Researcher: The target is a DUF6894 family protein from Acetobacteraceae, possibly one domain of it: MPRFFFDIDDGETQSTDEEGTELLDGEAASREATSVLPEIARNRRLGGNRRDLTCDVRNGGGQVIFTTSLSQVGRWLKQPLQEVS

The starting nanobody, numbered sequentially, is: EVQLVESGGGLVEAGGSLRLSCVASGLSVLLYRRAWFRQVPGQEREFVSHIGRNGGSTYYADSVKGRFTISRDNAKNAMYLQMNELKPDDTAVYYCAAMVPNGGSPSDSSSADFWGQGTQVTVSS

In silico complex, binder last:
Amino acid sequence: MPRFFFDIDDGETQSTDEEGTELLDGEAASREATSVLPEIARNRRLGGNRRDLTCDVRNGGGQVIFTTSLSQVGRWLKQPLQEVS
Amino acid sequence: EVQLVESGGGLVEAGGSLRLSCVASGLSVLLYRRAWFRQVPGQEREFVSHIGRNGGSTYYADSVKGRFTISRDNAKNAMYLQMNELKPDDTAVYYCAAMVPNGGSPSDSSSADFWGQGTQVTVSS
């Protein structure tokens, strides 16, 4: 089976996957990449009101063949400490 | 939700064997490196063993090398630790852990994304 590499960037660090994972094809790899981001987002707390997670899938030739991202943006419409009833 | 559940701990005499299991739930667990750590109360968690995502990359702490064997079955989302020639010093709570490739050293407990609740192993002399 072909081998795919999953590079994850959580907005603070990026690492290159050097081990890889053997999967049936690029569509299988795309599904794995898409599924992992919500799991990481639940368990990693990133600073500020924005988090951006990205997973790039590379093939055995080093080419990025798929990218997926998960973004959450919060913003105050009123400052919590300034809210007086 | 990713959950890791350890089993297989218990009481065993020195020289005996135990096999620990860690079953994970979660669709993307195949992208995680897996590890075993252990902890004696009052001490920091100690690295025991690590296995890569395809099962080909295995690492062991010096204290368990030659006695313990880590393996994984990705079809069952399971990881195993075969512990042979157990010693009283192996007494601890054993934790399984999962970590994605964007972290630090697999032997560093701070690089784990998920932890199980632990299983007790007690080795009597």

Modeller: All structures and outcomes here come from prediction, and no binding is measured.

Researcher: The first design combines S28T in CDR1 with V100L in CDR3. Ser28 contacts target Val36 and hydrogen-bonds to Glu39, while Val100 rests on target Ile8 and Ile40. Is the pair harmful or helpful?

Modeller: Helpful, the prediction says, so both are kept. Thr28 only grazes target Glu39, while Leu100 lies against Glu39, Ile40 and Asn43. Leucine's longer reach may help, but neither substitution is tested alone.

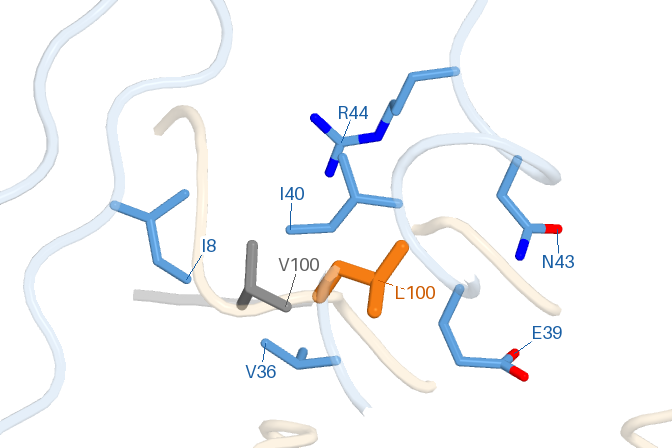
V100L near target Glu39, Ile40 and Asn43, with the old side chain gray, the new one orange and target residues blue. In every panel, a dashed line is a polar contact in that particular model; the description keeps to bonds found in a majority of the models.

Researcher: Ser111 in CDR3 brushes target Arg44. Does the binder bind better with S111T?

Modeller: No, predicted binding is about the same, and Ser111 stays. The pose shifts, but Thr111 makes no lasting contact, so its extra methyl seems to offer little.

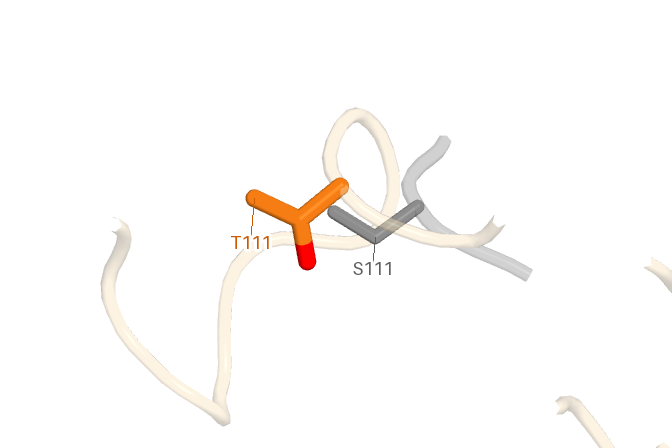
S111T, with no target residue close enough to draw.

Researcher: If the binder carried T28Y and S111D, replacing light contacts with target Glu39 and Arg44 respectively, would binding get stronger?

Modeller: No, it is predicted to weaken sharply, and both are dropped. No reliable pose emerges, so contacts cannot show whether the bulky ring or the new charge is responsible.

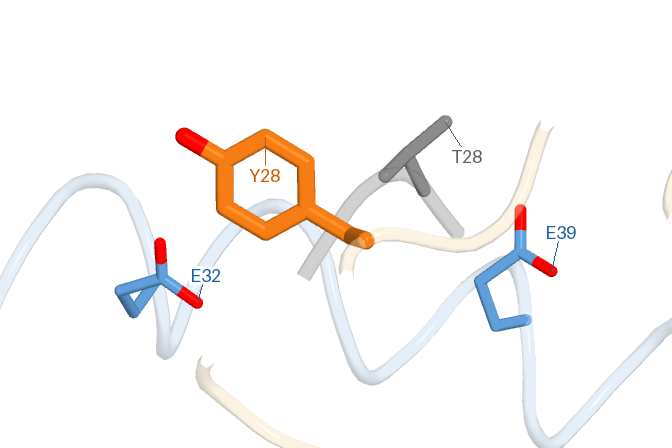
T28Y laid onto the earlier design's pose, near target Glu32 and Glu39.

Researcher: Leu30 in CDR1 touches target Glu32 and bonds to it through the backbone, and Ser57 in CDR2 skims target Glu19. Would a design with L30F and S57F bind weaker or stronger than the best design so far?

Modeller: Weaker, by prediction. Phe30 meets target Leu23 and Glu32, and Phe57 meets Glu19, but the backbone bond goes, as do binder Val29's helix contacts. Either ring might be displacing the loops.

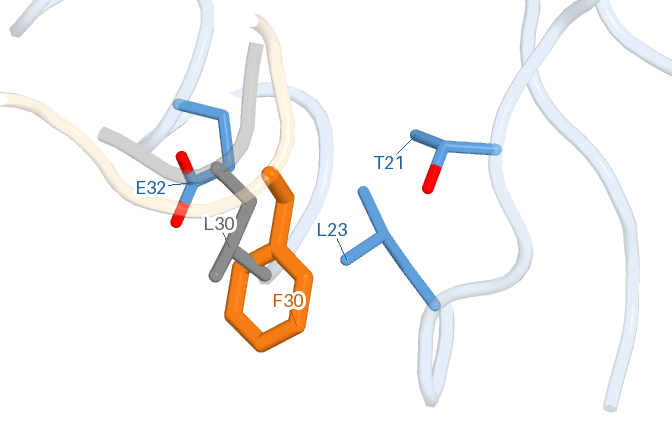
L30F beside target Thr21, Leu23 and Glu32.

Researcher: Asn102 in CDR3 lies against target Ile8 and Ile40 and hydrogen-bonds to Asp10 and Arg44. Tighter or looser binding after N102D?

Modeller: Looser, as modelled. Asp102 moves to target Thr16 and Glu18, bonding to the latter's backbone. A negative charge probably sits poorly beside the isoleucines and Asp10.

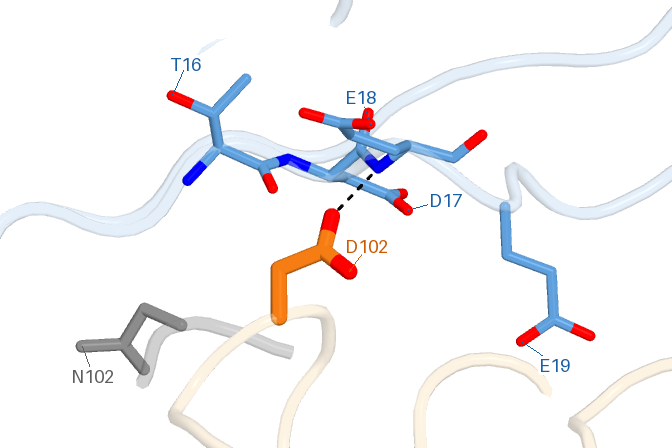
N102D near target Thr16 through Glu19, with the old binder laid onto the new pose.

Researcher: Asp113 in CDR3 forms a salt bridge with target Arg44. Is D113E harmful or helpful?

Modeller: Helpful in the prediction, and it is carried forward. Glu113 keeps the bridge, lies along Arg44 and adds hydrogen bonds to target Asn43, plausibly thanks to its extra methylene. The pose also shifts, and binder Thr28 now bonds to target Ser35.

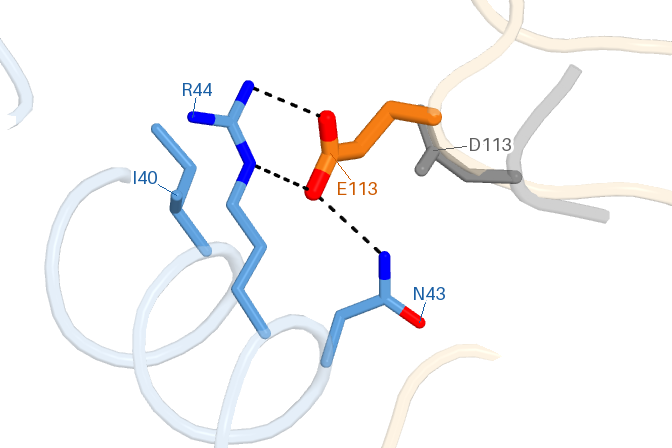
D113E beside target Ile40, Asn43 and Arg44.

Researcher: Phe114 in CDR3 rests on target Glu39 and Asn43. Does the binder bind better with F114L?

Modeller: No, predicted binding is worse. Leu114 hardly reaches either residue, and binder Thr28 loses its hydrogen bonds. The broad ring may brace the binder against this helix.

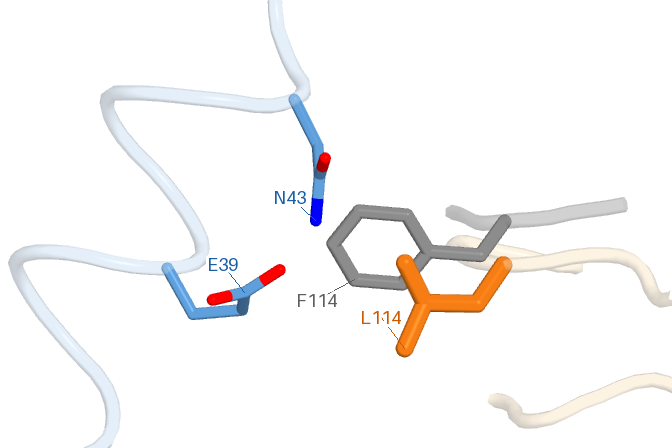
F114L beside target Glu39 and Asn43.

Researcher: Thr28 now contacts target Glu32 and Val36 and hydrogen-bonds to Ser35 and Glu39. If the binder carried T28M, would binding get stronger?

Modeller: No, it is expected to weaken greatly. Met28 touches target Ser35 and Val36 and retains the backbone bond to Glu39. The side-chain hydrogen bonds vanish with the hydroxyl, which likely explains the loss.

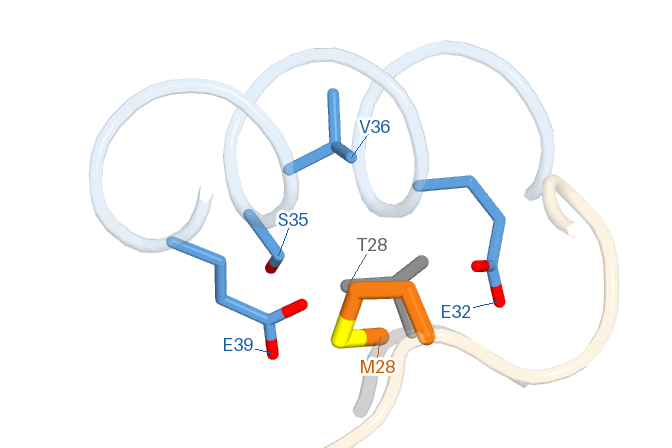
T28M near target Glu32, Ser35, Val36 and Glu39.

Researcher: Leu31 in CDR1 nestles against target Phe6, Glu32 and Val36. Would the L31Y design bind weaker or stronger?

Modeller: Much weaker, according to the prediction. It has no dependable pose to inspect, though tyrosine may be too large and polar for this mostly hydrophobic spot.

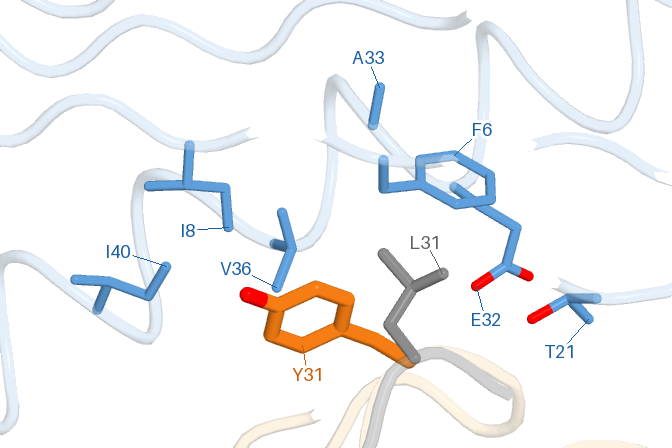
L31Y among target residues including Phe6, Glu32 and Val36.

Researcher: Back to Phe114, on target Glu39 and Asn43. Tighter or looser after F114I?

Modeller: Looser, in the model. Ile114 only brushes target Asn43, and binder Thr28 again loses hydrogen bonds. Hydrophobicity without the ring's reach seems insufficient.

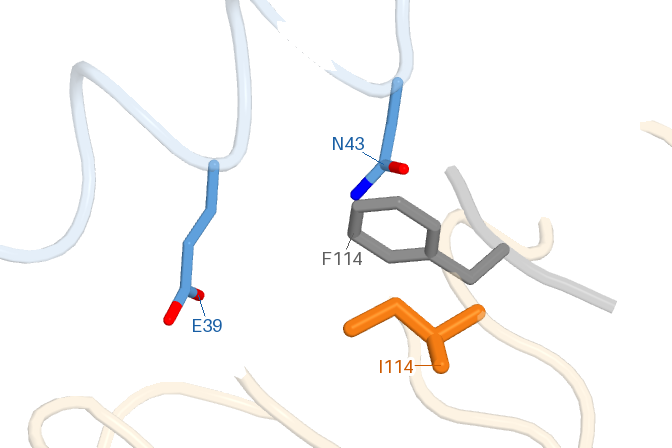
F114I beside target Glu39 and Asn43.

Researcher: Arg53 in CDR2 forms a salt bridge with target Asp17, bonds through its backbone to Glu19, and touches Glu19 and Gly20. Is R53K harmful or helpful?

Modeller: Predicted to be helpful, giving a new best design so far. Lys53 preserves those contacts and adds a hydrogen bond to target Thr21. Its compact charged tip may fit this acidic loop better.

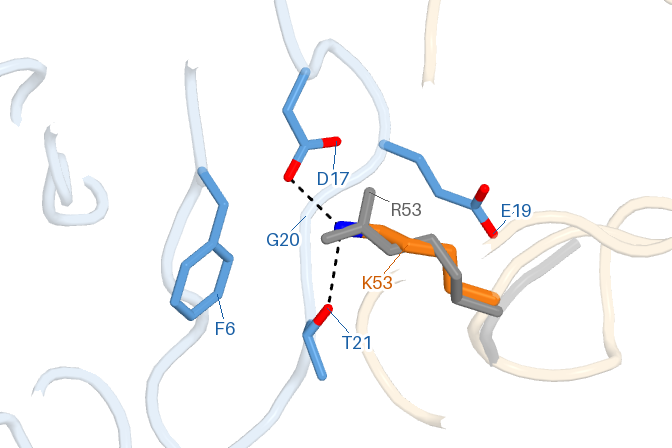
R53K near target Asp17, Glu19, Gly20 and Thr21.

Researcher: Does the binder bind better with T28I and K53Y, replacing the threonine bonded to target Ser35 and Glu39 and the lysine paired with Asp17?

Modeller: No, far worse by prediction. The pose shifts and Ile28 has no stable contact. Tyr53 still lies along the target loop, but hydrogen-bonds to Asp17 in place of the salt bridge. Losing the hydroxyl at 28, the charge at 53, or both could account for it.

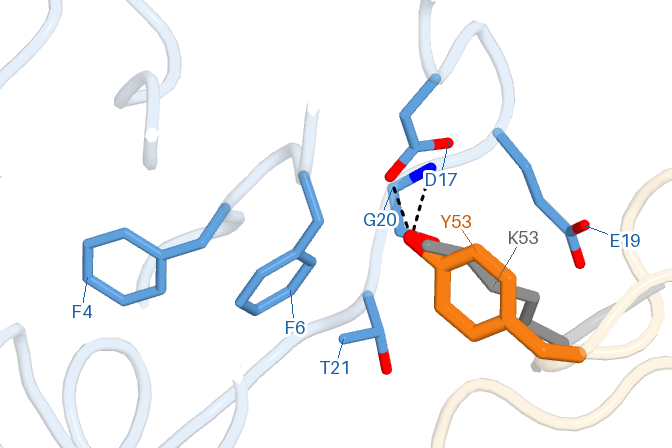
K53Y near target Asp17, Glu19, Gly20 and Thr21.

Researcher: Pro101 in CDR3 touches target Asp17 and makes a backbone bond to Ser15, while Phe114 now rests only on target Asn43. With P101I and F114L, would binding get stronger?

Modeller: No, computed binding weakens sharply. Ile101 still touches target Asp17 but loses the Ser15 bond, and Leu114 scarcely meets Asn43. Proline may hold the loop in shape, though this pair cannot separate the two effects.

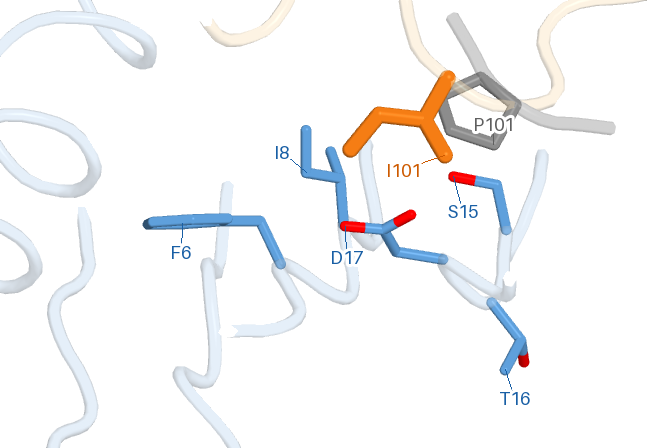
P101I near target Ser15, Thr16 and Asp17.

Researcher: Thr28 still hydrogen-bonds to target Ser35 and Glu39, with Glu32 alongside. Would T28R bind weaker or stronger?

Modeller: Much weaker, the model suggests. Arg28 gains a salt bridge with target Glu32 but keeps only the backbone bond to Glu39. As with methionine, a long side chain apparently cannot replace a short one bearing a hydroxyl.

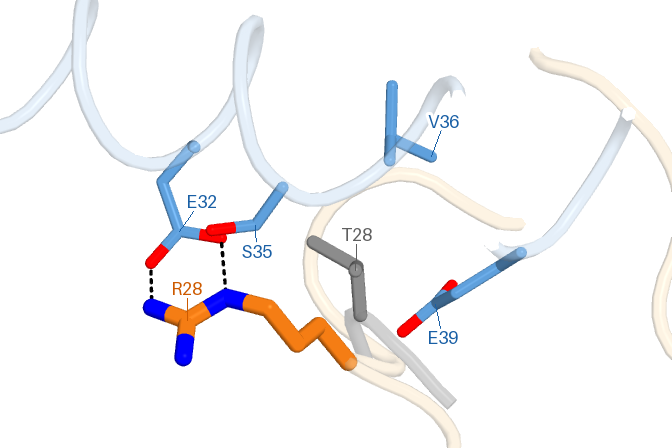
T28R near target Glu32, Ser35, Val36 and Glu39.

Researcher: Leu31 remains against target Phe6, Glu32 and Val36. Tighter or looser after L31N?

Modeller: Far looser, as predicted. Of those three, Asn31 touches only Val36. Together with the tyrosine result, this suggests the spot needs a nonpolar side chain of about leucine's size.

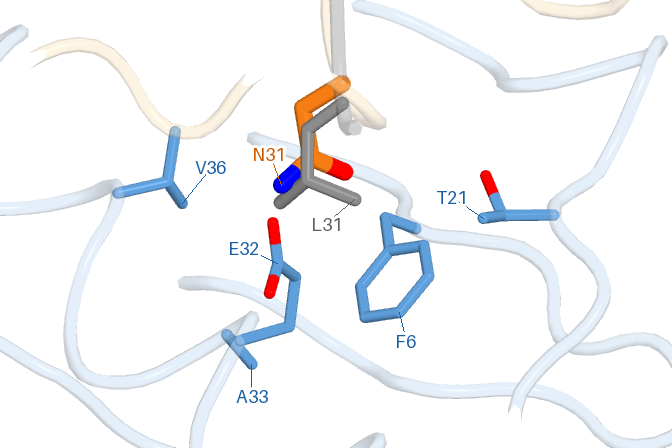
L31N near target Phe6, Glu32 and Val36.

Researcher: With Lys53 in place and Phe114 resting on target Asn43, is F114L alone harmful or helpful?

Modeller: Harmful, by prediction. Leu114 makes only faint contact with target Asn43, and binder Thr28 loses bonds to the helix. The drop is smaller than with P101I included, suggesting that replacing the proline has its own cost.

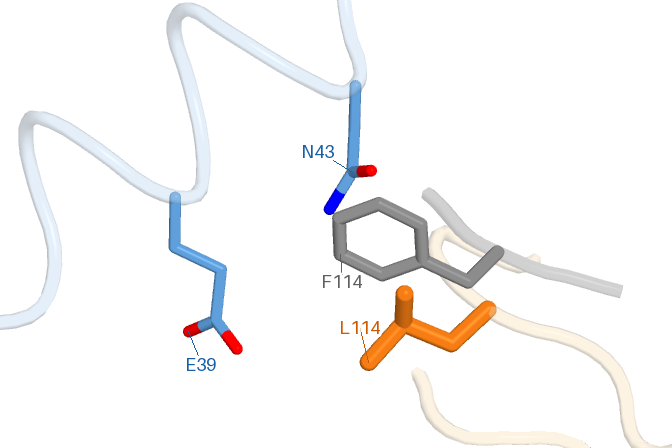
F114L next to target Glu39 and Asn43.

Researcher: Gly103 in CDR3 has no consistent target contact. Does the binder bind better with G103Q?

Modeller: Yes, predicted binding is better, and Gln103 is kept. It lies on target Thr13 and Ser15 and hydrogen-bonds to Arg44, so a long polar side chain seems to reach unused surface. Binder Arg33 also gains a salt bridge with target Glu19.

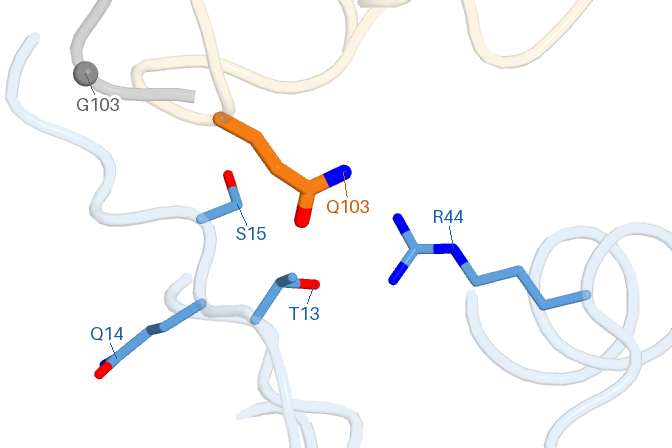
G103Q near target Thr13, Ser15 and Arg44, with the old binder laid onto the new pose.

Researcher: Leu27 in CDR1 lightly touches target Glu39. If the binder carried L27Y, would binding get stronger?

Modeller: No, it is expected to weaken instead. Tyr27 settles on target Ser35 and Val36, while binder Thr28 loses its Ser35 bond and its backbone bond to Glu39. The ring probably displaces its more useful neighbour.

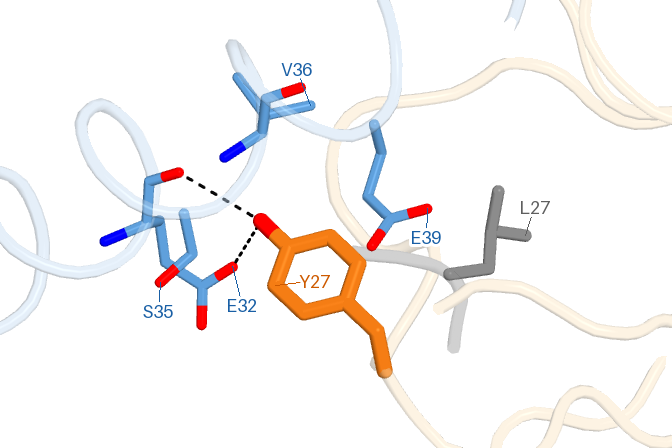
L27Y near target Glu32, Ser35, Val36 and Glu39.

Researcher: Ala112 in CDR3 makes no lasting contact with the target. Would A112V bind weaker or stronger than the best design so far?

Modeller: Probably neither, as the predictions are roughly equal, and Ala112 stays. Val112 also makes no lasting contact, so its added bulk seems to go unused.

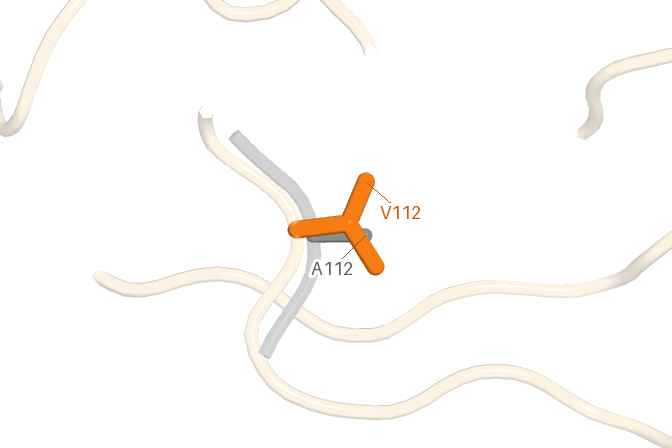
A112V, with no target residue near enough to draw.

Researcher: Which design is best overall?

Modeller: The one carrying S28T, R53K, V100L, G103Q and D113E, predicted to bind far better than the start, with a confidently modelled interface: EVQLVESGGGLVEAGGSLRLSCVASGLTVLLYRRAWFRQVPGQEREFVSHIGKNGGSTYYADSVKGRFTISRDNAKNAMYLQMNELKPDDTAVYYCAAMLPNQGSPSDSSSAEFWGQGTQVTVSS

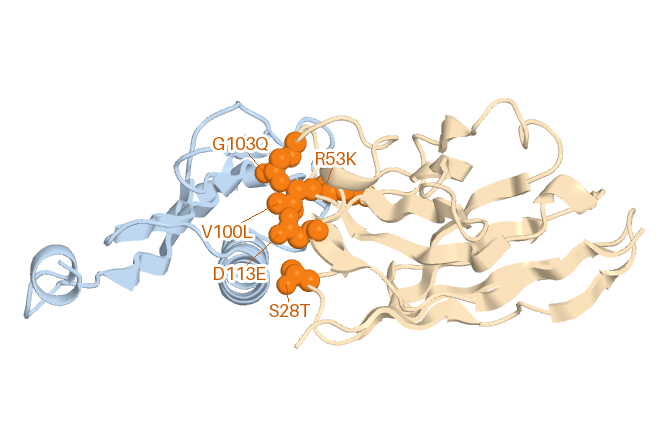
The final complex, target pale blue and binder pale orange, with side chains that differ from the start as orange spheres.

Researcher: What does this target want from a binder?

Modeller: Along the target helix from Glu32 to Asn43, the predictions favor a small hydroxyl side chain at binder position 28, leucine at 31 against Phe6 and Val36, and phenylalanine at 114. Binder Tyr32 also bonds to target Glu39, though it is never varied.

At the target's acidic Asp17 to Thr21 loop, they favor lysine at 53. In CDR3 they favor proline at 101, neutral asparagine at 102, and glutamine at 103 and glutamate at 113, both reaching target Arg44. Leu100 covers target Ile8 and Ile40, though its own benefit is not isolated.

They argue against long or hydroxyl-free side chains at 28, polar ones at 31, aspartate at 102, leucine or isoleucine at 114, and tyrosine at 27. A new contact is not expected to help much if it costs the ones that already anchor the binder.